# How a Nanobody Grips a Capsid-Like Domain: A Residue-by-Residue Tutorial

The target is the Ty3 transposon capsid-like protein domain-containing protein from Gossypium; the binder is a nanobody, and each chain is numbered sequentially.

Target sequence: MYARGIREHFGTDSFIDPMTELVILKQHGSVDQFHDGFLSLLNLLNLPEQHALSIFISNLKTEIGQYLKLFKPQTLVEGYNLARQVKNIVLGQVKKGFTVGSASSSS

Starting nanobody: QVQLVESGGGLVQAGGSLRLSCAASRRLTYNERMAWFRQAPGKEREFVAKILWLYGVPTYGDSVKGRFTISRDKGKNTVYLQMDSLKPEDTAVYYCAATTRPSRYLRPEEVDYWGQGTQVTVSS

Predicted starting complex, target first:
Amino acid sequence: MYARGIREHFGTDSFIDPMTELVILKQHGSVDQFHDGFLSLLNLLNLPEQHALSIFISNLKTEIGQYLKLFKPQTLVEGYNLARQVKNIVLGQVKKGFTVGSASSSS
Amino acid sequence: QVQLVESGGGLVQAGGSLRLSCAASRRLTYNERMAWFRQAPGKEREFVAKILWLYGVPTYGDSVKGRFTISRDKGKNTVYLQMDSLKPEDTAVYYCAATTRPSRYLRPEEVDYWGQGTQVTVSS
């Protein structure tokens, strides 16, 4: 919806370049929230899947993205699913004293 | 080139539901959107909904948001428009459309391929 306000001011849907917005969009919260925002911006672009996947991986939180670079997912769906799995591993390592089975993520 | 064939139109009472289908003659690509437009008598073609084919991301026109649902079946190369809570104002010829334009709200001049249209009539 952010692009909607810009479009209304200037009469086009691309005053703020969706590609610039995609590059700037970083994971600050959950992988799911990031993925939803990422797809909303892809809807405004004609980006080949390999390029979209590369940007998706690059804009995840660093530790998650590094694992994905090792696993080399081939599609955005695979990348998203792997990011969710890696998140649980990373969070479990950070919260090892929290509860029994604290390796589980709060997702 | 793609050929688009709509089906599922008809007569329905206000408050009712219909599901439109549109079959495409080939697989659609990463940059293609399928869309529905409608044209009531004496009015211009109005954007109803679109779906980004590869990822299934929908966008809706304001007048149908919350009542209509666009979806697709990649295996059948088919897009659907589920129309619920129909009103007499929804009476129109509904057109399937395909485009590579990534505009949030499509204009008719941005459409690359049109279907033949299917009539939807909502009686009061």

Nothing here was measured in a laboratory: structures and binding effects alike are computational predictions.

## The first loop and residue 57

Round 1 began from the starting design. Once the binder carried p.Asn31Arg/p.Val57Ile, its affinity for the target was predicted to rise, and this version became the reference. In the first binding loop, Asn31 had packed against the target's Asn46, and Arg31 did the same. In the second loop, Val57 had touched the target's Leu39 and Asn43; Ile57 kept both and added Leu42. The slightly larger greasy side chain may have helped, but the two mutations were not separated.

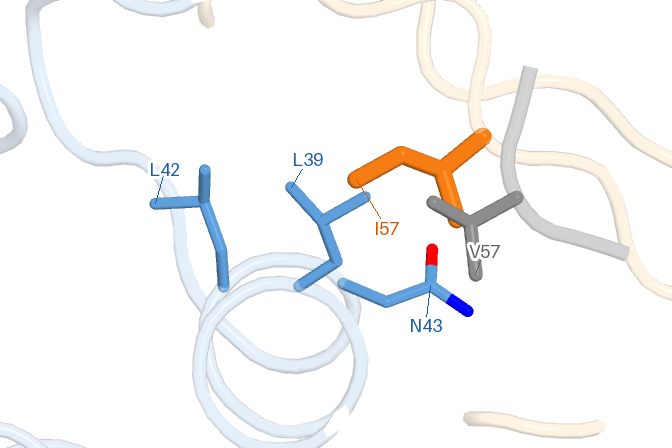
Close-up of p.Val57Ile, with the old side chain in gray, the new one in orange and the target's Leu39, Leu42 and Asn43 in blue. Throughout, dashed lines are the polar contacts of just the one model drawn; only those that persist from model to model count as bonds in the text.

Round 2 changed three binder residues. When the reference underwent p.Tyr30Ala/p.Arg31Thr/p.Ile57Tyr, its complex with the target was expected to form more readily, so all three mutations were carried forward. Tyr30 had rested on the target's Asn46, Leu47 and Pro48, whereas Ala30 only grazed Glu49. Thr31 still met Asn46. Tyr57 gave up Leu42 but kept Leu39 and Asn43 and reached Ser40. A ring with a polar end plausibly suits that mixed surface, though the gain belongs to the trio.

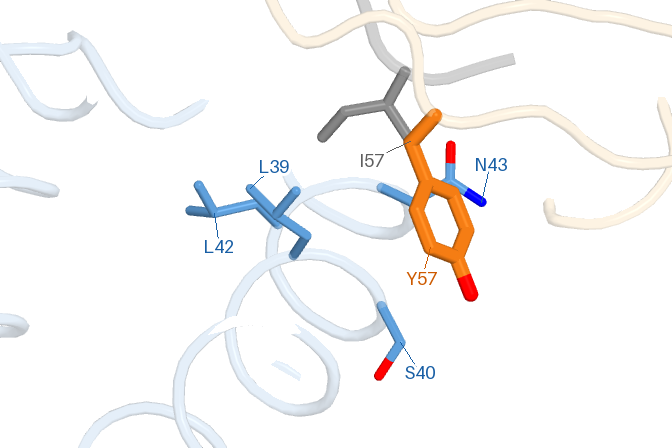
Close-up of p.Ile57Tyr beside the target's Leu39, Ser40, Leu42 and Asn43.

## Residues 52 and 54 in the second loop

Round 3 moved along the same loop. With p.Leu52Lys/p.Leu54Phe, the binder was expected to bind far less tightly, and the reference stayed in place. Leu52 had packed against the target's Leu42 and Asn43. Lys52 kept those contacts, and its side chain added a hydrogen bond to the backbone of Leu45. Phe54 packed on Glu49, which Leu54 had scarcely reached. On paper the interface gained contacts, so they do not explain the predicted loss.

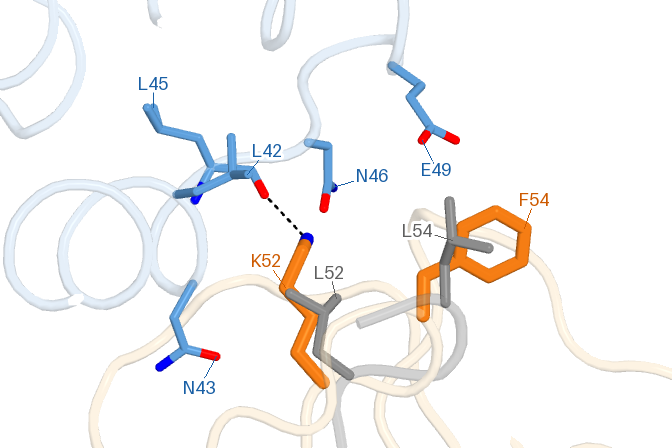
Close-up of p.Leu52Lys/p.Leu54Phe near the target's Leu42, Asn43, Leu45, Asn46 and Glu49.

## Arg33 and its partners

Round 4. Change: p.Arg33Phe/p.Thr59Ser. Predicted effect on the binder's hold on the target: much looser, leaving the reference as it was. In the first loop, the side chain of Arg33 had hydrogen-bonded to the backbone of the target's Leu42, Asn43 and Leu45, and to Asn46. Thr59, in the second loop, had hydrogen-bonded to Asn43. The new complex could not be modelled reliably. Phenylalanine cannot form arginine's side-chain hydrogen bonds, a likely part of the problem.

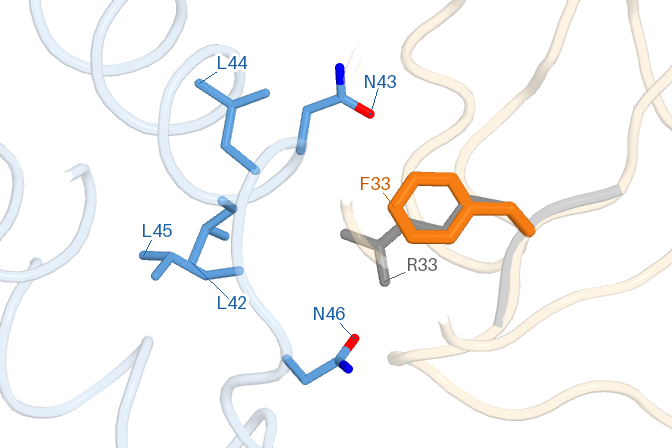
Close-up of p.Arg33Phe, laid onto the reference pose, with the target's Asn43, Leu45 and Asn46 among the residues drawn.

Round 5 tested a polar ring at the same place. Once the reference carried p.Arg33Tyr/p.Tyr55Phe/p.Thr100Arg, its affinity for the target was predicted to fall sharply, and none of the three was kept. Besides the Arg33 network, the reference had Tyr55 packed on the target's Leu39, Leu42 and Leu76, and the backbone of Thr100, in the third loop, hydrogen-bonded to Asn46. No trustworthy placement emerged for the variant. Tyrosine is polar but lacks arginine's charge, which may have mattered.

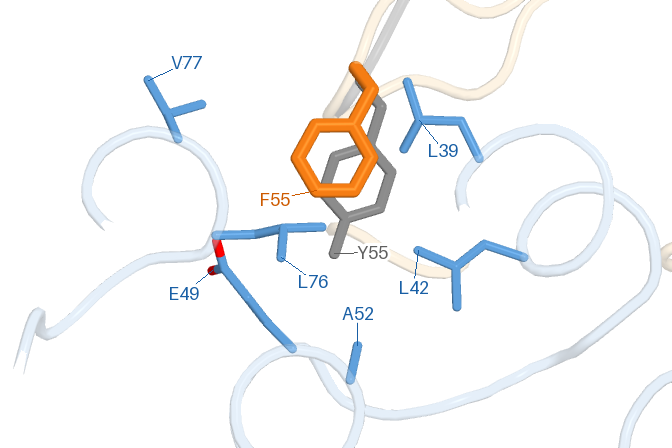
Close-up of p.Tyr55Phe, laid onto the reference pose, near the target's Leu39, Leu42 and Leu76.

Round 6 reversed the charge at residue 33. When the reference underwent p.Arg33Asp/p.Tyr55Phe/p.Tyr57Phe, its complex with the target was expected to form far less readily; the reference stood. Arg33's hydrogen bonds were at stake again, as were Tyr55's contacts with the target's leucines and Tyr57's with Leu39, Ser40 and Asn43. The model gave no dependable arrangement. Swapping a positive side chain for a negative one probably hurt, but the two lost hydroxyls cannot be ruled out.

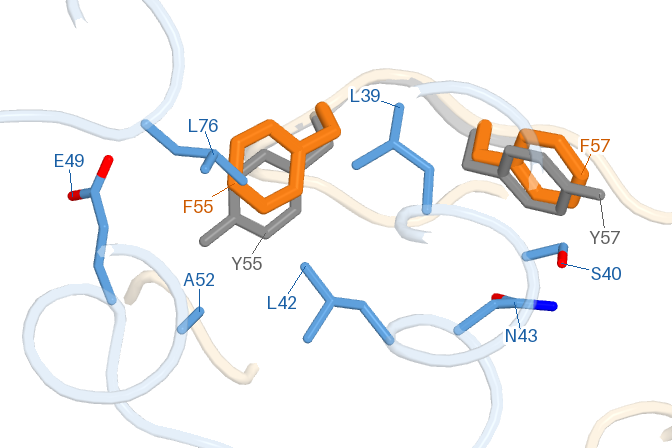
Close-up of p.Tyr55Phe/p.Tyr57Phe, laid onto the reference pose, around the target's Leu39, Ser40, Leu42 and Asn43.

## Across the second loop

Round 7 returned to residues 52 and 57. With p.Leu52Val/p.Tyr57Arg, the binder was expected to bind far less tightly, and both mutations were dropped. In the reference, Leu52 lay on the target's Leu42 and Asn43, and Tyr57 on Leu39, Ser40 and Asn43. The variant's position was too uncertain to read new contacts. Losing the aromatic ring at 57 may have contributed, as may the smaller side chain at 52.

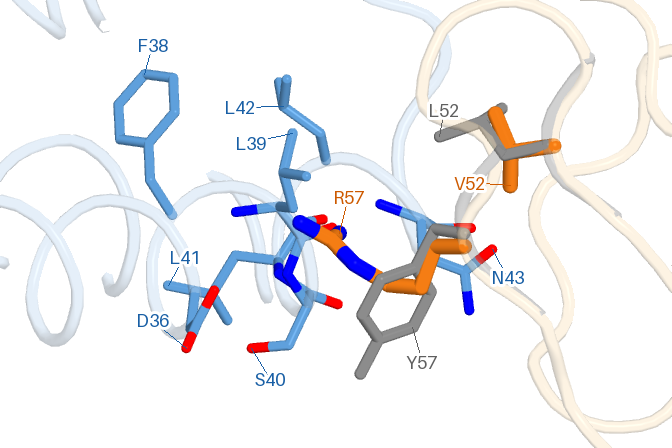
Close-up of p.Leu52Val/p.Tyr57Arg, laid onto the reference pose, facing the target's Leu39, Ser40, Leu42 and Asn43.

Round 8. Change: p.Arg33Thr/p.Tyr55Phe. Predicted effect on the binder's hold on the target: much looser, so the reference was unchanged. Threonine is polar but short and uncharged, and it probably could not replace Arg33's several hydrogen bonds to the target. Tyr55 had packed on Leu39, Leu42 and Leu76; phenylalanine keeps the ring but loses the hydroxyl. With no reliable pose, its share of the loss stays unknown.

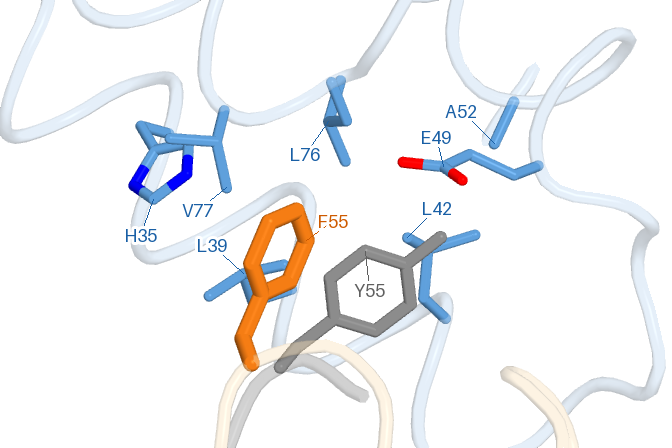
Close-up of p.Tyr55Phe, laid onto the reference pose, by the target's Leu39, Leu42 and Leu76.

Round 9 paired the two loops again. Once the reference carried p.Arg33Tyr/p.Tyr57Gln, its affinity for the target was predicted to fall steeply, and the reference held its place. Arg33 had anchored the binder to the target's Leu42, Asn43, Leu45 and Asn46, while Tyr57 had covered Leu39, Ser40 and Asn43. The modelled complex was not dependable. Glutamine is polar but has no ring, a plausible handicap beside Leu39, although the loss of Arg33 confounds the comparison.

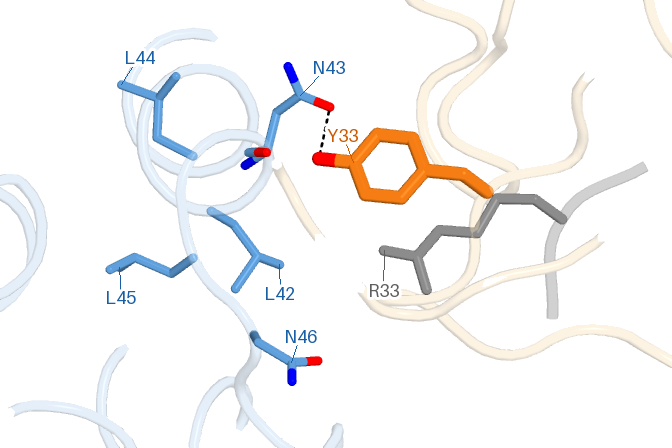
Close-up of p.Arg33Tyr near the target's Leu42, Asn43, Leu44, Leu45 and Asn46.

Round 10 kept Arg33 and changed two second-loop residues. When the reference underwent p.Tyr57Arg/p.Thr59Gly, its complex with the target was expected to form far less readily, and neither mutation went forward. Tyr57's contacts with Leu39, Ser40 and Asn43 and Thr59's hydrogen bond to Asn43 were the ones at risk. The variant could not be docked with confidence. Glycine has no side chain for hydrogen bonding, which may have added to the loss of the ring.

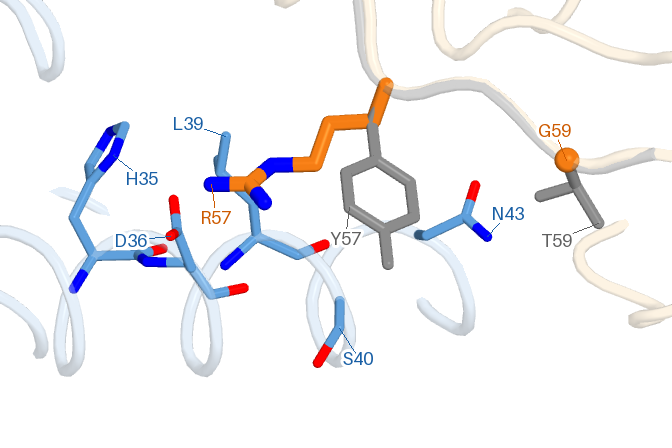
Close-up of p.Tyr57Arg/p.Thr59Gly, laid onto the reference pose, near the target's Leu39, Ser40 and Asn43.

Round 11 made a subtler change at 57. With p.Lys50Leu/p.Tyr57Phe, the binder was expected to bind far less tightly, so the reference remained. Lys50 had only skimmed the target's Asn43, whereas Tyr57 had made firm contact with Leu39, Ser40 and Asn43. The prediction offered no secure pose. Phenylalanine lacks tyrosine's hydroxyl, which may matter beside polar Ser40 and Asn43, but the lost lysine charge could also have contributed.

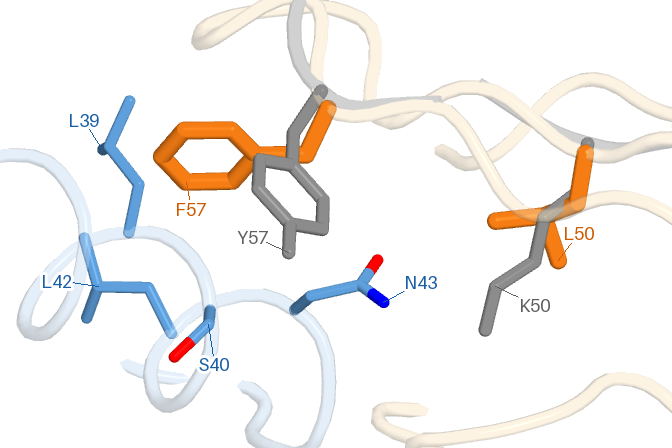
Close-up of p.Lys50Leu/p.Tyr57Phe, laid onto the reference pose, by the target's Leu39, Ser40, Leu42 and Asn43.

## The edge around Leu47, Pro48 and Glu49

Round 12. Change: p.Ala30Tyr/p.Leu54Trp. Predicted effect on the binder's hold on the target: tighter, and this version became the new reference. Ala30 had hardly met the target; Tyr30 packed against Leu47 and Pro48. Leu54 had brushed Glu49, and Trp54 hydrogen-bonded to it. Larger aromatic side chains plausibly covered this edge better, though the two were never tested apart.

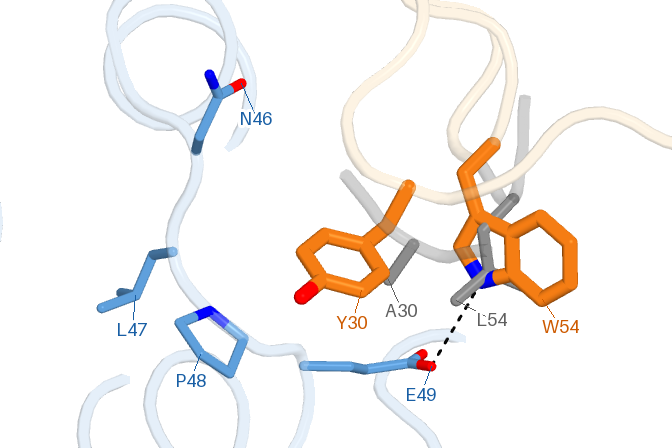
Close-up of p.Ala30Tyr/p.Leu54Trp at the target's Asn46, Leu47, Pro48 and Glu49.

Round 13 built on that version. Once the reference carried p.Thr31Tyr/p.Tyr57Thr, its affinity for the target was predicted to fall sharply, and the reference was kept. Tyr31 still packed on the target's Asn46. Thr57 held Leu39 and Asn43, and its backbone hydrogen-bonded to Asn43, but Ser40 was lost. Nearby, Tyr30 and Tyr55 gained hydrogen bonds, while Arg33 lost one and Leu52 lost Leu42. With gains and losses so mixed, the contacts do not account for the size of the fall.

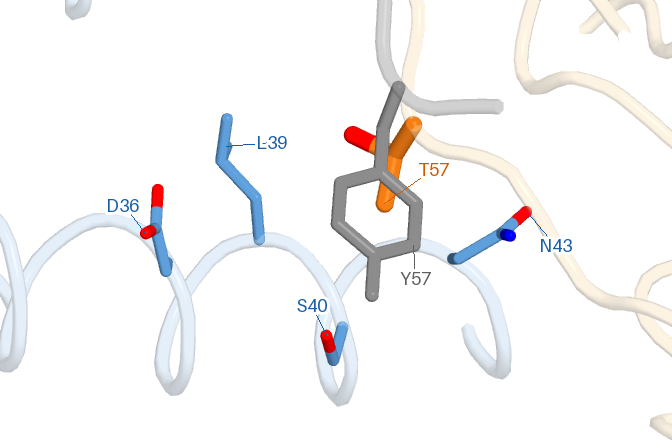
Close-up of p.Tyr57Thr near the target's Asp36, Leu39, Ser40 and Asn43.

## All three loops together

Round 14 altered three residues in two loops. When the reference underwent p.Tyr30Phe/p.Leu52Tyr/p.Tyr55Glu, its complex with the target was expected to form far less readily, and the reference was retained. Tyr30 had covered Leu47 and Pro48, Leu52 had met Leu42 and Asn43, and Tyr55 had packed on three target leucines. No pose was reliable enough to show replacements. A negative charge at 55, facing those leucines, is a plausible liability.

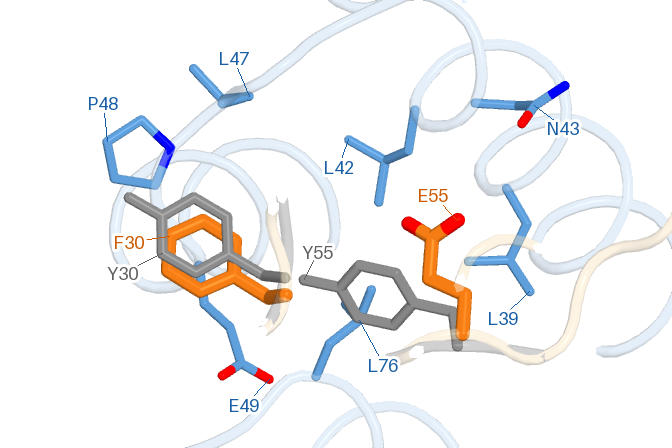
Close-up of p.Tyr30Phe/p.Tyr55Glu, laid onto the reference pose, near the target's Leu39, Leu42, Leu47, Pro48 and Leu76.

Round 15 reached into the third loop. With p.Tyr30Thr/p.Arg33Tyr/p.Arg104Phe, the binder was expected to bind far less tightly, and the mutations were set aside. Tyr30 had packed on the target's Leu47 and Pro48, Arg104 on Leu44, and Arg33 had supplied its hydrogen bonds. The variant's modelled placement was unreliable. Two positive charges disappeared together, a likely cost that cannot be divided between them.

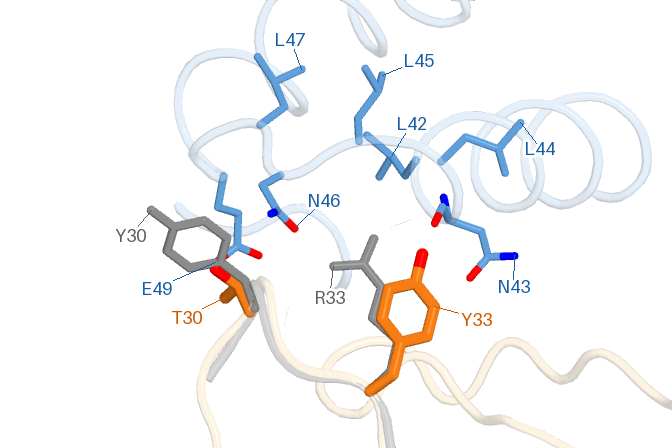
Close-up of p.Tyr30Thr/p.Arg33Tyr, laid onto the reference pose, with the target's Asn43, Leu45, Asn46 and Leu47 among the residues drawn.

Round 16. Change: p.Pro102Tyr/p.Ser103Asp. Predicted effect on the binder's hold on the target: much looser, with no change of reference. Pro102 had packed on the target's Leu44 and Leu45, and Ser103 had lightly touched Leu44. The new complex had no well-supported pose. Extra bulk at 102 or a negative charge beside Leu44 may have disturbed the fit.

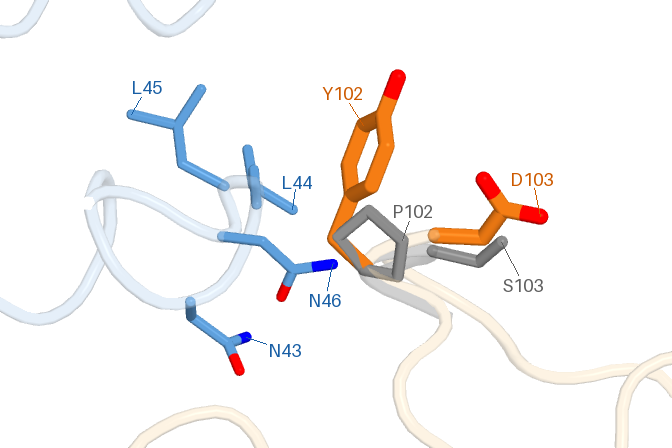
Close-up of p.Pro102Tyr/p.Ser103Asp, laid onto the reference pose, near the target's Asn43, Leu44, Leu45 and Asn46.

## Tyr30 with the second loop

Round 17 trimmed two side chains. Once the reference carried p.Tyr30Ser/p.Leu52Ile, its affinity for the target was predicted to fall steeply, so the reference endured. Ser30 lost the packing on Leu47 and Pro48 and only grazed Glu49. Ile52 was left with faint contact to Leu42 and Asn43, where Leu52 had packed firmly. Reduced coverage on both sides probably weakened the modelled interface.

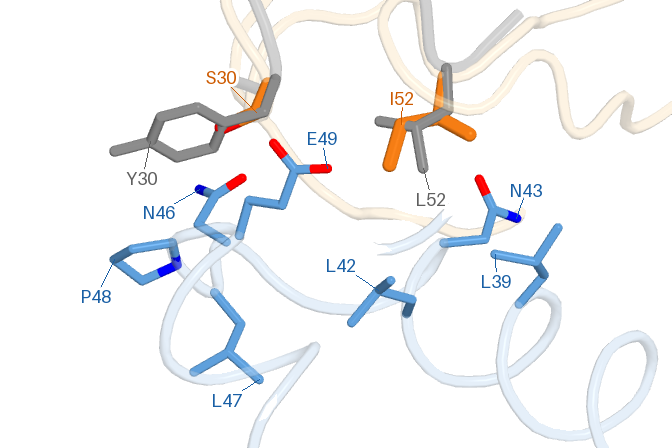
Close-up of p.Tyr30Ser/p.Leu52Ile near the target's Leu42, Asn43, Leu47, Pro48 and Glu49.

Round 18 touched all three loops. When the reference underwent p.Thr31Arg/p.Tyr55Asn/p.Arg104Gly, its complex with the target was expected to form less readily, a plain loss rather than a drastic one, and the reference stayed. Arg31 still packed on Asn46. Asn55 barely met Leu39 and Leu42 and no longer reached Leu76, and Gly104 only grazed Leu44. Trp54 gained packing on Leu42 and Glu49, but the small, polar Asn55 probably covered the leucines less well than tyrosine.

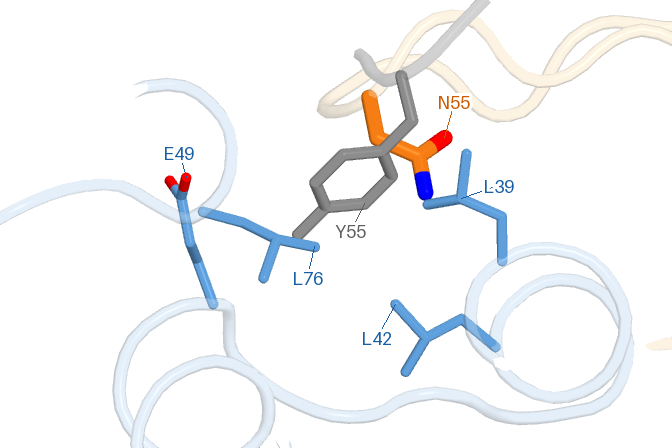
Close-up of p.Tyr55Asn by the target's Leu39, Leu42, Glu49 and Leu76.

Round 19. Change: p.Tyr30Ser/p.Tyr57Ile. Predicted effect on the binder's hold on the target: much looser, and neither mutation was adopted. Ser30 merely skimmed Pro48 and Glu49. Ile57 kept Leu39 and Asn43 but lost Ser40. Leu52 also lost its packing on Leu42 and Asn43, and Arg33 one hydrogen bond. Replacing two aromatic side chains plausibly left the target less well covered.

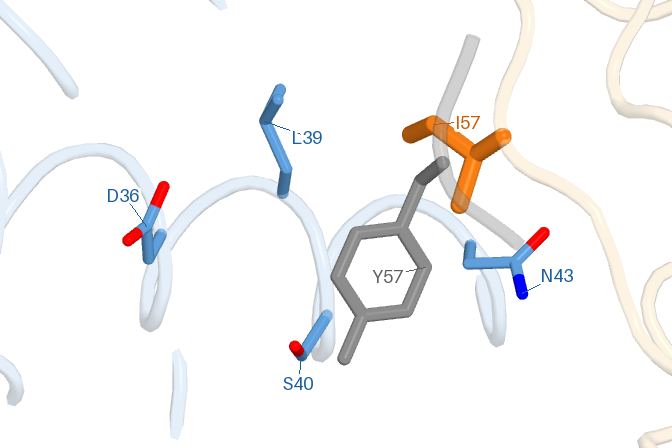
Close-up of p.Tyr57Ile near the target's Asp36, Leu39, Ser40 and Asn43.

The best design overall was therefore the version from Round 12. It differs from the start by p.Asn31Thr/p.Leu54Trp/p.Val57Tyr and was predicted to bind far more tightly.

Final nanobody: QVQLVESGGGLVQAGGSLRLSCAASRRLTYTERMAWFRQAPGKEREFVAKILWWYGYPTYGDSVKGRFTISRDKGKNTVYLQMDSLKPEDTAVYYCAATTRPSRYLRPEEVDYWGQGTQVTVSS

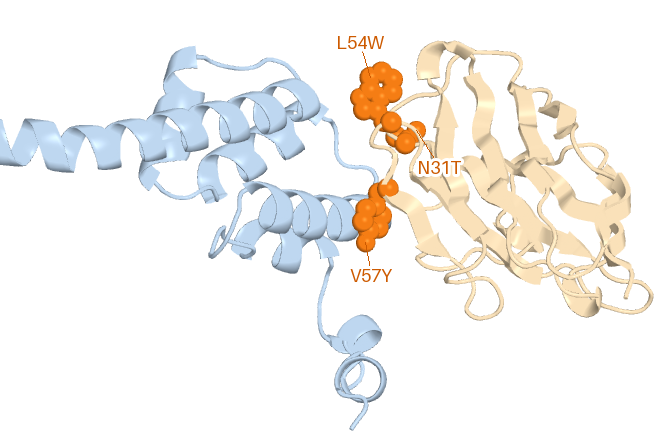
The whole final complex, with the target in pale blue, the binder in pale orange and the side chains that differ from the start as orange spheres.

## What this target wants from a binder

The predictions favor arginine at binder residue 33, where its side chain hydrogen-bonds along the target's 42–46 stretch. Phenylalanine, tyrosine, aspartate and threonine all came with large predicted losses, though always alongside other mutations.

They also favor tyrosine at 57, against Leu39, Ser40 and Asn43. Isoleucine served in an early reference, but replacing Tyr57 with phenylalanine, arginine, glutamine, threonine or isoleucine always accompanied a marked decline. Tyrosine at 55 suits the patch of Leu39, Leu42 and Leu76; asparagine and glutamate look like poor choices, while the case against phenylalanine is tangled with the loss of Arg33. Leucine at 52 is the safest option, since no replacement fared well, even lysine with its added hydrogen bond.

At the edge, tyrosine at 30 and tryptophan at 54 are favored as a pair, covering Leu47 and Pro48 and reaching Glu49. Ala30 was tolerated earlier, so Tyr30 is not strictly essential. Residue 31 seems more permissive: asparagine, arginine and threonine all packed on Asn46.

Evidence is thinner elsewhere. Keeping Thr59, Thr100, Pro102 and Arg104 is prudent, but their replacements were never tested alone. Thr100 bonds through its backbone, so its contact says little about the best side chain there. Above all, the predictions advise against giving up Arg33 or trading the aromatic residues at 55 and 57 for small or charged ones.